Scientist: What is the starting design, and how does it sit on its target? It is an antibody Fv directed at a DUF1064 domain-containing protein.

Target: MTLEETKSQSRKPKGKRNKFGASKSGGYDSEREHRRALSLKAKLRDGLITDLREQVSFILIPVQRDAEGNLLEHDCRYIADFVYRDRKGDTIVEDTKGVRTPEYIIKRKLMLLVYGIRIKEV

Starting design: VH: QVQLVQSGAEVKKPGASVKVSCKASGYTFTDYFTHWVRQAPGQGLEWMGYIKASVGVIKYNEKFKGKATMTSDTSASTAYMELSSLRSDDTAVYYCARTDRSDPAMGYWGQGTTVTVSS VL: DIVMTQSPSTLSASVGDRVTITCKASQSIVDVLAWYQQKPGKAPKLLISDATTLQSGVPSRFSGSGSGTEFTLTISSLQPDDFATYFCQQNFINPLTFGQGTKLEIK

In silico complex, binder last:
Amino acid sequence: MTLEETKSQSRKPKGKRNKFGASKSGGYDSEREHRRALSLKAKLRDGLITDLREQVSFILIPVQRDAEGNLLEHDCRYIADFVYRDRKGDTIVEDTKGVRTPEYIIKRKLMLLVYGIRIKEV
Amino acid sequence: QVQLVQSGAEVKKPGASVKVSCKASGYTFTDYFTHWVRQAPGQGLEWMGYIKASVGVIKYNEKFKGKATMTSDTSASTAYMELSSLRSDDTAVYYCARTDRSDPAMGYWGQGTTVTVSS
Amino acid sequence: DIVMTQSPSTLSASVGDRVTITCKASQSIVDVLAWYQQKPGKAPKLLISDATTLQSGVPSRFSGSGSGTEFTLTISSLQPDDFATYFCQQNFINPLTFGQGTKLEIK
Repeated sequence: MTLEETKSQSRKPKGKRNKFGASKSGGYDSEREHRRALSLKAKLRDGLITDLREQVSFILIPVQRDAEGNLLEHDCRYIADFVYRDRKGDTIVEDTKGVRTPEYIIKRKLMLLVYGIRIKEV
Repeated sequence: QVQLVQSGAEVKKPGASVKVSCKASGYTFTDYFTHWVRQAPGQGLEWMGYIKASVGVIKYNEKFKGKATMTSDTSASTAYMELSSLRSDDTAVYYCARTDRSDPAMGYWGQGTTVTVSS
Repeated sequence: DIVMTQSPSTLSASVGDRVTITCKASQSIVDVLAWYQQKPGKAPKLLISDATTLQSGVPSRFSGSGSGTEFTLTISSLQPDDFATYFCQQNFINPLTFGQGTKLEIK
């Protein structure tokens, strides 16, 4: 189950729902994330970015098993808030950081090592 | 209807250069990336890079920097790829291709241009 | 670079067979994977985008599955028109890379 599926299942609308549905009423973890999503969606409409995806899971360390196939460790994943291609066609991975936890910093380093991607912190 | 029409086959000697054209029709050429992909005889496909004229973007696969030069003529809706200092291992079919705005896959392809470099 | 590895390299099958071609990515590409069919002397034809999305005009006997690093192309009942070479391609991170191809031949 991806983080996107988990977040979607666990999210609760805040305040009064509007008539346009859940995607217009939010479904984001923070106001920063919501504002960035609106900005990126406007850029997508205007053709300034392409292939916008939200809540994208990256495998940093795969599942580890012994020779008999027994599980030793679950995988380690980073869930990016947004992934898209910029005007130059480069893949951009964004995180709307409020607090840089030690866990996030480790995952940021692994993203660079495994994927060669510097996370854009917005 | 979207269409990409490439220039005809070329036979060149080592050391020469060649310029392949890819004329777009049925869409606004400057709004889309035009990709170049090569296929050597009996080999798989290799992505060479892309160009998007509206934003002045050219990106090369590092493998082809210095070998390939991508340009375009927006008034003619035409992309070009020039190969310099040709060698026998540059013998291949060269394709242009276009992606859709919302789909990164290459849905539209030119017919291919065969470049043969004979020693 | 993300290396795309197809298996098998050559597949012999008969009309009516169910065939499966596998593509593995050296790093996760989420679902940003395309499948192409190529016949001799012709440009590649896009069959499937985003791992599972069948393109317009492509017969429903073609299907794609997978995510992350492992993907499959399945032809449920092979037809004479399906003998060709098949390529997967990741469109997630530049440089874009293709699998080495799977040649599907008549047995």

Colleague: Every structure and outcome here is a computed prediction, not a measurement. H: and L: mark the binder's heavy and light chains, unprefixed residues are the target's, and numbering is sequential along each chain.

The heavy chain covers a target loop and the strand after it. H:Phe33 and H:Val57 rest against Lys88, H:Tyr50 hydrogen-bonds to the backbone of Lys88 and Gly89, and H:Lys59 forms a salt bridge with Asp90.

In CDR-L3, L:Phe92 lies against Phe58 and Val83, and L:Ile93 against Thr91 and Ile117. Arg85 makes hydrogen bonds with L:Asn94 and with the backbone of L:Asn91 and L:Phe92. Elsewhere, L:Asp31 and L:Asp50 pair with Arg53, while L:Gln27 and L:Ser28 touch Tyr115.

Scientist: What happens with H:F33W and L:F92D together?

Colleague: H:Phe33 contacts Lys88. L:Phe92 meets Phe58 and Val83, and its backbone bonds to Arg85 and Thr91. The variant is predicted to bind far more weakly, so the starting design remains the reference, meaning the best so far. No reliable pose emerges. Putting a charge against a hydrophobic patch is probably costly, but the bulkier tryptophan may contribute too.

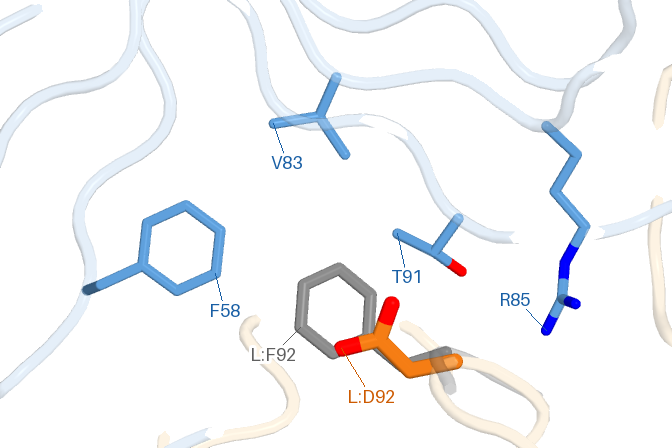
L:F92D is laid onto the reference pose, with the old side chain gray, the new one orange, and target Phe58, Val83, Arg85 and Thr91 blue. Dashes in these pictures mark polar contacts in a single prediction; the text follows the consensus of the predictions, so the two can differ.

Scientist: And L:N94H on its own?

Colleague: L:Asn94 hydrogen-bonds to Arg85. Histidine here is heavily disfavored by the calculation, and the binder cannot be placed with confidence. I infer that the small amide suits the arginine, whereas the larger ring cannot offer an acceptor in the same spot.

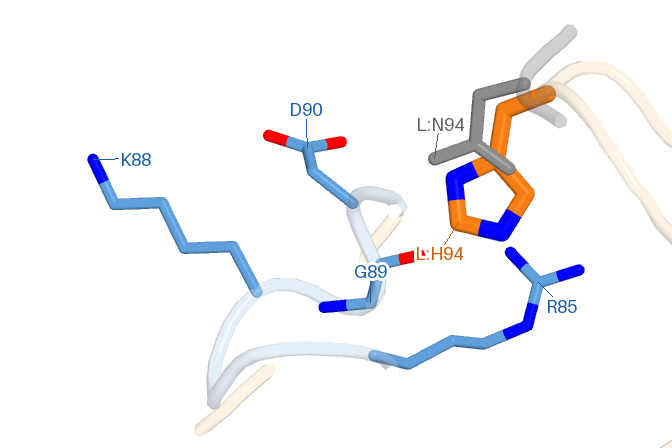
L:N94H is shown with target Arg85, Lys88, Gly89 and Asp90.

Scientist: How about H:V55D with H:P104W?

Colleague: H:Val55 only grazes Arg87, and H:Pro104, in CDR-H3, hardly reaches Asp51. This variant is expected to be a stronger binder and becomes the reference. H:Asp55 lies along Arg87 and forms a salt bridge with it. H:Trp104 hydrogen-bonds to Thr50 and covers Arg85 and Gly89. Both mutations turn marginal contacts into fuller ones, so either could account for the gain.

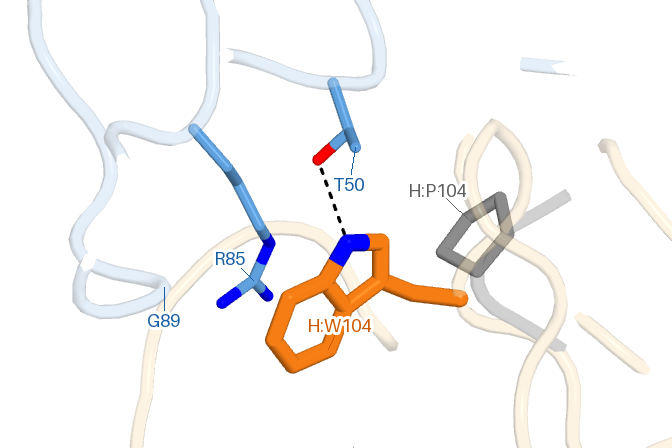
H:P104W is shown with target Thr50, Arg85 and Gly89, the old binder laid onto the new pose.

Scientist: With those in place, what does H:S102W do?

Colleague: H:Ser102 just brushes Asp51. The variant is about level by the score, and the serine stays. The tryptophan reaches Ser8, Arg11, Lys12 and Leu44, yet these added contacts bring no evident benefit. Perhaps the highly polar stretch near the target's N-terminus offers a large ring little reward.

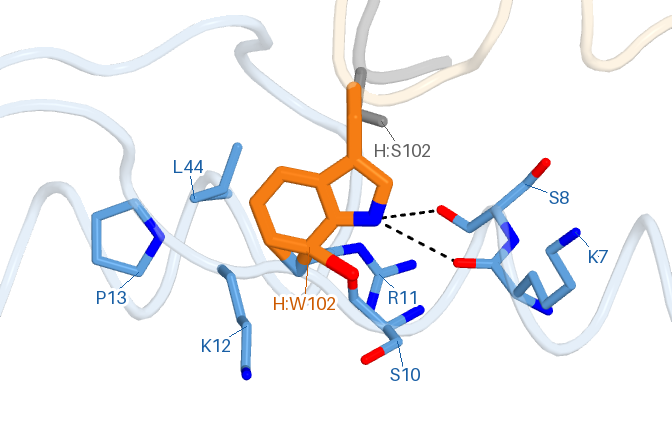
H:S102W appears with target residues including Ser8, Arg11, Lys12 and Leu44.

Scientist: What about H:D55L and H:D103H?

Colleague: H:Asp55 holds the salt bridge to Arg87, while H:Asp103 has no consistent target partner. The pair is favored by the calculation, and both mutations join the reference. The pose shifts, with H:Leu55 leaning on Arg87 and H:His103 faintly touching Asp51. Leucine may compensate for the lost bridge by packing along the arginine's side chain, and removing a negative charge near Asp51 may help. This variant cannot separate those effects.

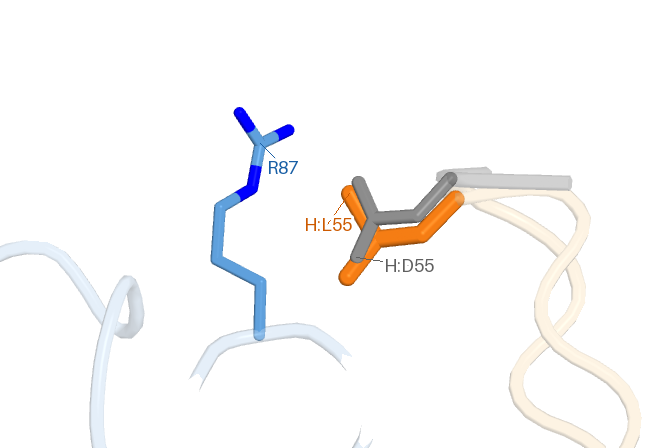
H:D55L is shown beside target Arg87.

Scientist: How does H:S102T with L:F92N fare?

Colleague: H:Ser102 still skims Asp51. L:Phe92 sits on Phe58, with backbone bonds to Arg85 and Thr91. The variant is far inferior by the score and is set aside. Without a dependable pose I can only infer a cause: serine to threonine is a modest change at a position that accepts tryptophan, so losing the aromatic ring is the likelier problem.

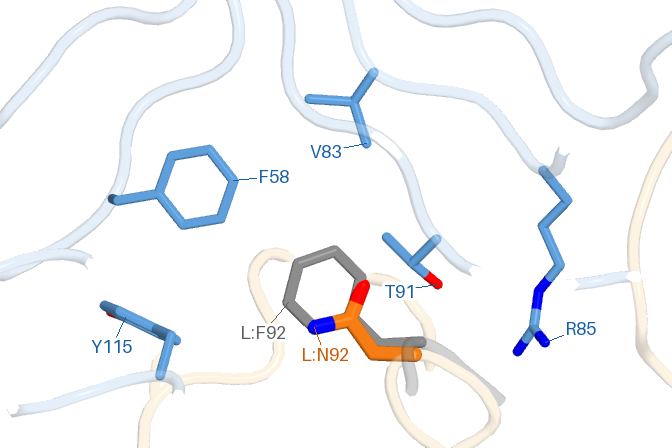
L:F92N is laid onto the reference pose among target Phe58, Val83, Arg85, Thr91 and Tyr115.

Scientist: And L:F92Y together with L:I93V?

Colleague: L:Phe92 has those same contacts, and its neighbor L:Ile93 touches Ile117. The result is expected to be a much weaker binder, so the reference stands. Although both mutations are conservative, no trustworthy pose remains. The added hydroxyl may fit poorly in a hydrophobic site, the shorter valine may lose its hold on Ile117, or both.

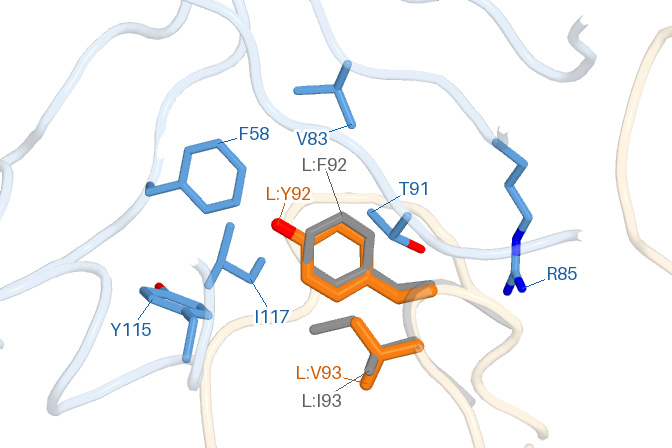
L:F92Y and L:I93V are laid onto the reference pose with target Phe58, Val83, Arg85, Thr91, Tyr115 and Ile117.

Scientist: What comes of H:S102Y plus L:I93Y?

Colleague: The serine has its glancing contact with Asp51, and the isoleucine rests on Ile117. This combination is predicted to bind more weakly and is not kept. In a shifted pose, H:Tyr102 meets Leu44, L:Tyr93 still meets Ile117, and L:Phe92 gains packing against Thr91. The contacts do not explain the decline, though making room for larger rings could strain the fit.

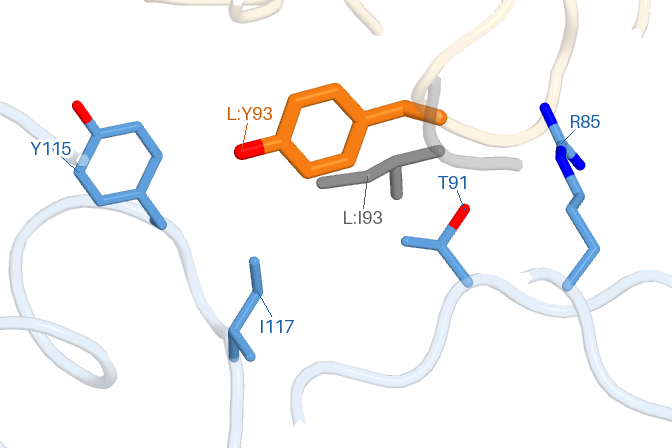
L:I93Y is shown with target Arg85, Thr91, Tyr115 and Ile117.

Scientist: What does L:V30M do?

Colleague: L:Val30, in CDR-L1, lies against Val56 on a target strand. Predicted binding is essentially unchanged, so the reference keeps valine. Methionine spans Val56 and Phe58. Elsewhere, H:Lys52 and L:Asn94 gain bonds to the backbone of Gly47 and Gly89 respectively, and L:Phe92 settles against Thr91. The cost of ordering a flexible side chain may offset these additions.

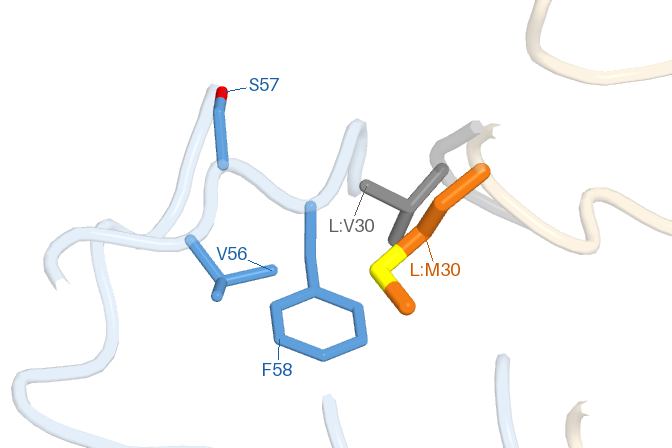
L:V30M appears beside target Val56, Ser57 and Phe58.

Scientist: And H:L55I with H:W104Y?

Colleague: H:Leu55 leans on Arg87, while H:Trp104 bonds to Thr50 and covers Arg85 and Gly89. The calculation has no real preference, and the reference is retained. Isoleucine keeps the Arg87 contact, and tyrosine still covers Arg85 and Gly89 without bonding to Thr50. That suggests the aromatic face matters more than that hydrogen bond.

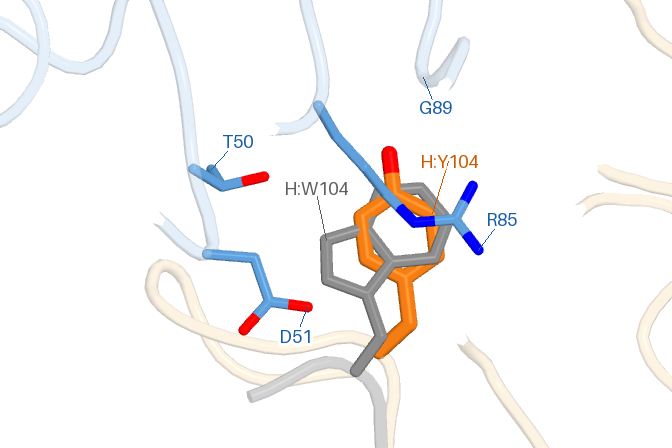
H:W104Y is shown with target Thr50, Asp51, Arg85 and Gly89.

Scientist: How about H:V57W and H:W104S?

Colleague: H:Val57, in CDR-H2, touches Lys88, and H:Trp104 has its contacts with Thr50, Arg85 and Gly89. This variant is strongly disfavored by the calculation and is dropped. Its placement is too uncertain to read contacts from. Tryptophan may crowd the Lys88 loop while serine gives up the broad surface over Arg85.

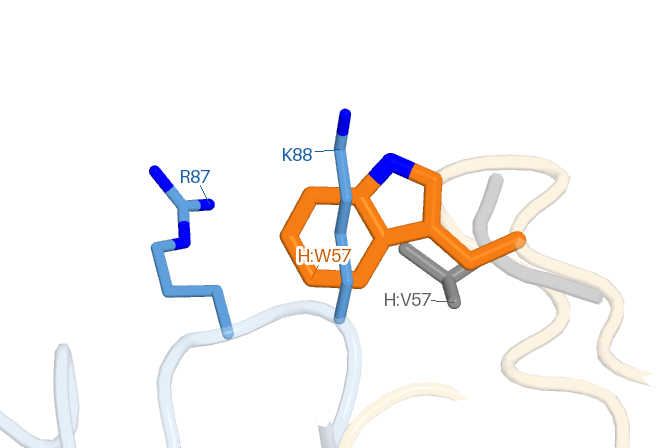
H:V57W appears with target Arg87 and Lys88.

Scientist: What happens with L:V32F?

Colleague: L:Val32 scarcely reaches Asp51 and Arg53. With phenylalanine, the design is predicted to bind more tightly and becomes the reference. The ring lies against Arg53, the arginine that pairs with L:Asp31 and L:Asp50. An aromatic face suits arginine's flat, charged end, which plausibly explains the gain. Other contacts adjust as well: H:Tyr50 presses on Lys88, H:Lys52 bonds to the Gly47 backbone, L:Phe92 packs against Thr91, and H:Trp104 loses its bond to Thr50.

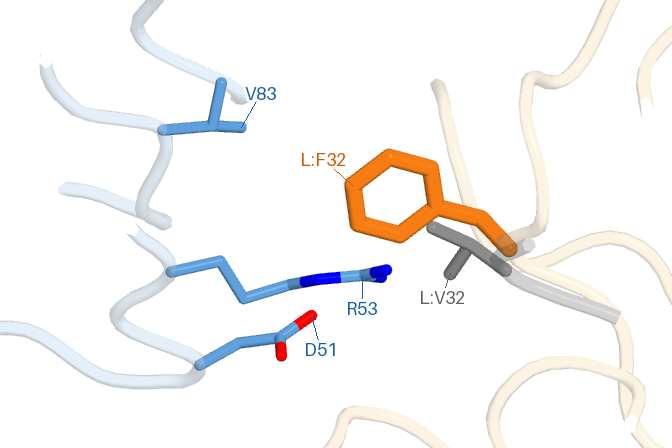
L:V32F is shown with target Asp51, Arg53 and Val83.

Scientist: What does H:L55D do in this setting?

Colleague: H:Leu55 rests against Arg87. The variant is expected to bind about equally well, so leucine stays. Aspartate restores the salt bridge, and H:Trp104 regains its bond to Thr50. Charge pairing and nonpolar packing seem interchangeable at Arg87. That hints that H:D103H supplies the gain in its pairing with H:D55L, although the background differs.

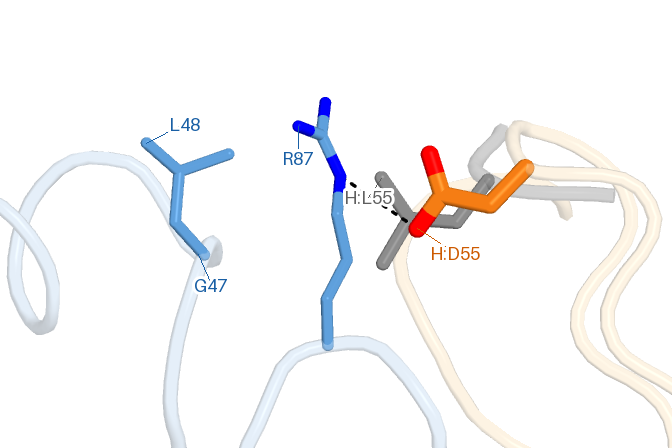
H:L55D appears with target Gly47, Leu48 and Arg87.

Scientist: And H:W104S combined with L:N91D?

Colleague: H:Trp104 now lies against Thr50 and Arg85, and L:Asn91 bonds to Arg85 through its backbone. The variant is inferior by the score, leaving the reference as it is. H:Ser104 hydrogen-bonds to Asp51 and Arg85, and L:Asp91 keeps the backbone bond. However, H:Tyr50 loses its packing against Lys88 and Gly89, and H:Arg101 loses a backbone bond with Asp51. The new polar contacts probably fail to replace the ring, though the added charge may also cost something.

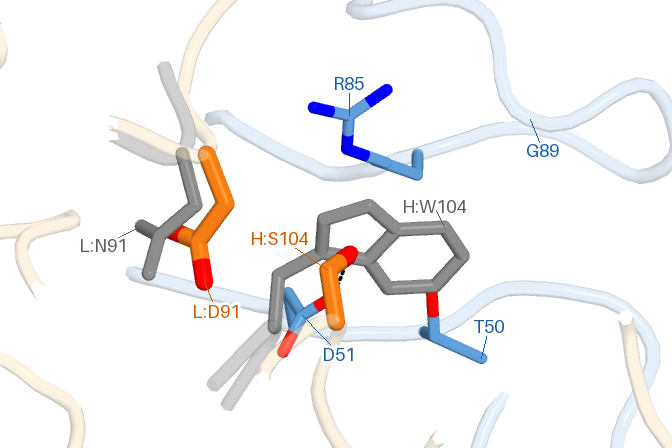
H:W104S and L:N91D are shown with target Thr50, Asp51, Arg85 and Gly89.

Scientist: Which design is best overall?

Colleague: The one carrying H:V55L, H:D103H, H:P104W and L:V32F relative to the start. It is expected to be a far stronger binder than the starting design, with moderate confidence in the predicted interface.

Final design: VH: QVQLVQSGAEVKKPGASVKVSCKASGYTFTDYFTHWVRQAPGQGLEWMGYIKASLGVIKYNEKFKGKATMTSDTSASTAYMELSSLRSDDTAVYYCARTDRSHWAMGYWGQGTTVTVSS VL: DIVMTQSPSTLSASVGDRVTITCKASQSIVDFLAWYQQKPGKAPKLLISDATTLQSGVPSRFSGSGSGTEFTLTISSLQPDDFATYFCQQNFINPLTFGQGTKLEIK

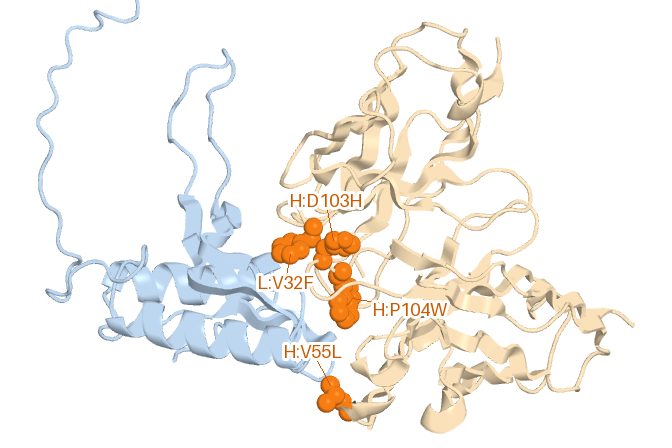
The whole final complex has the target in pale blue, the binder in pale orange, and side chains that differ from the start as orange spheres.

Scientist: So what does this target want from a binder?

Colleague: The predictions favor aromatic rings against its arginines: phenylalanine at L:32 for Arg53, and tryptophan or apparently tyrosine at H:104 for Arg85. They also favor an intact CDR-L3, with L:Phe92 among Phe58, Thr91, Tyr115 and Ile117, L:Ile93 on Ile117, and L:Asn94 bonded to Arg85.

Around that core, the best design keeps L:Asp31 and L:Asp50 at Arg53, H:Lys59 at Asp90, and H:Phe33, H:Tyr50 and H:Val57 around Lys88. H:55 accepts an aliphatic or acidic side chain, and histidine may suit H:103 better than aspartate.

The predictions argue against histidine at L:94. They also disfavor variants with more polar residues at L:92, valine or tyrosine at L:93, serine at H:104, or tryptophan at H:33 or H:57, though that evidence comes from paired mutations. Extra bulk at H:102 or L:30 adds contacts without improving predicted binding.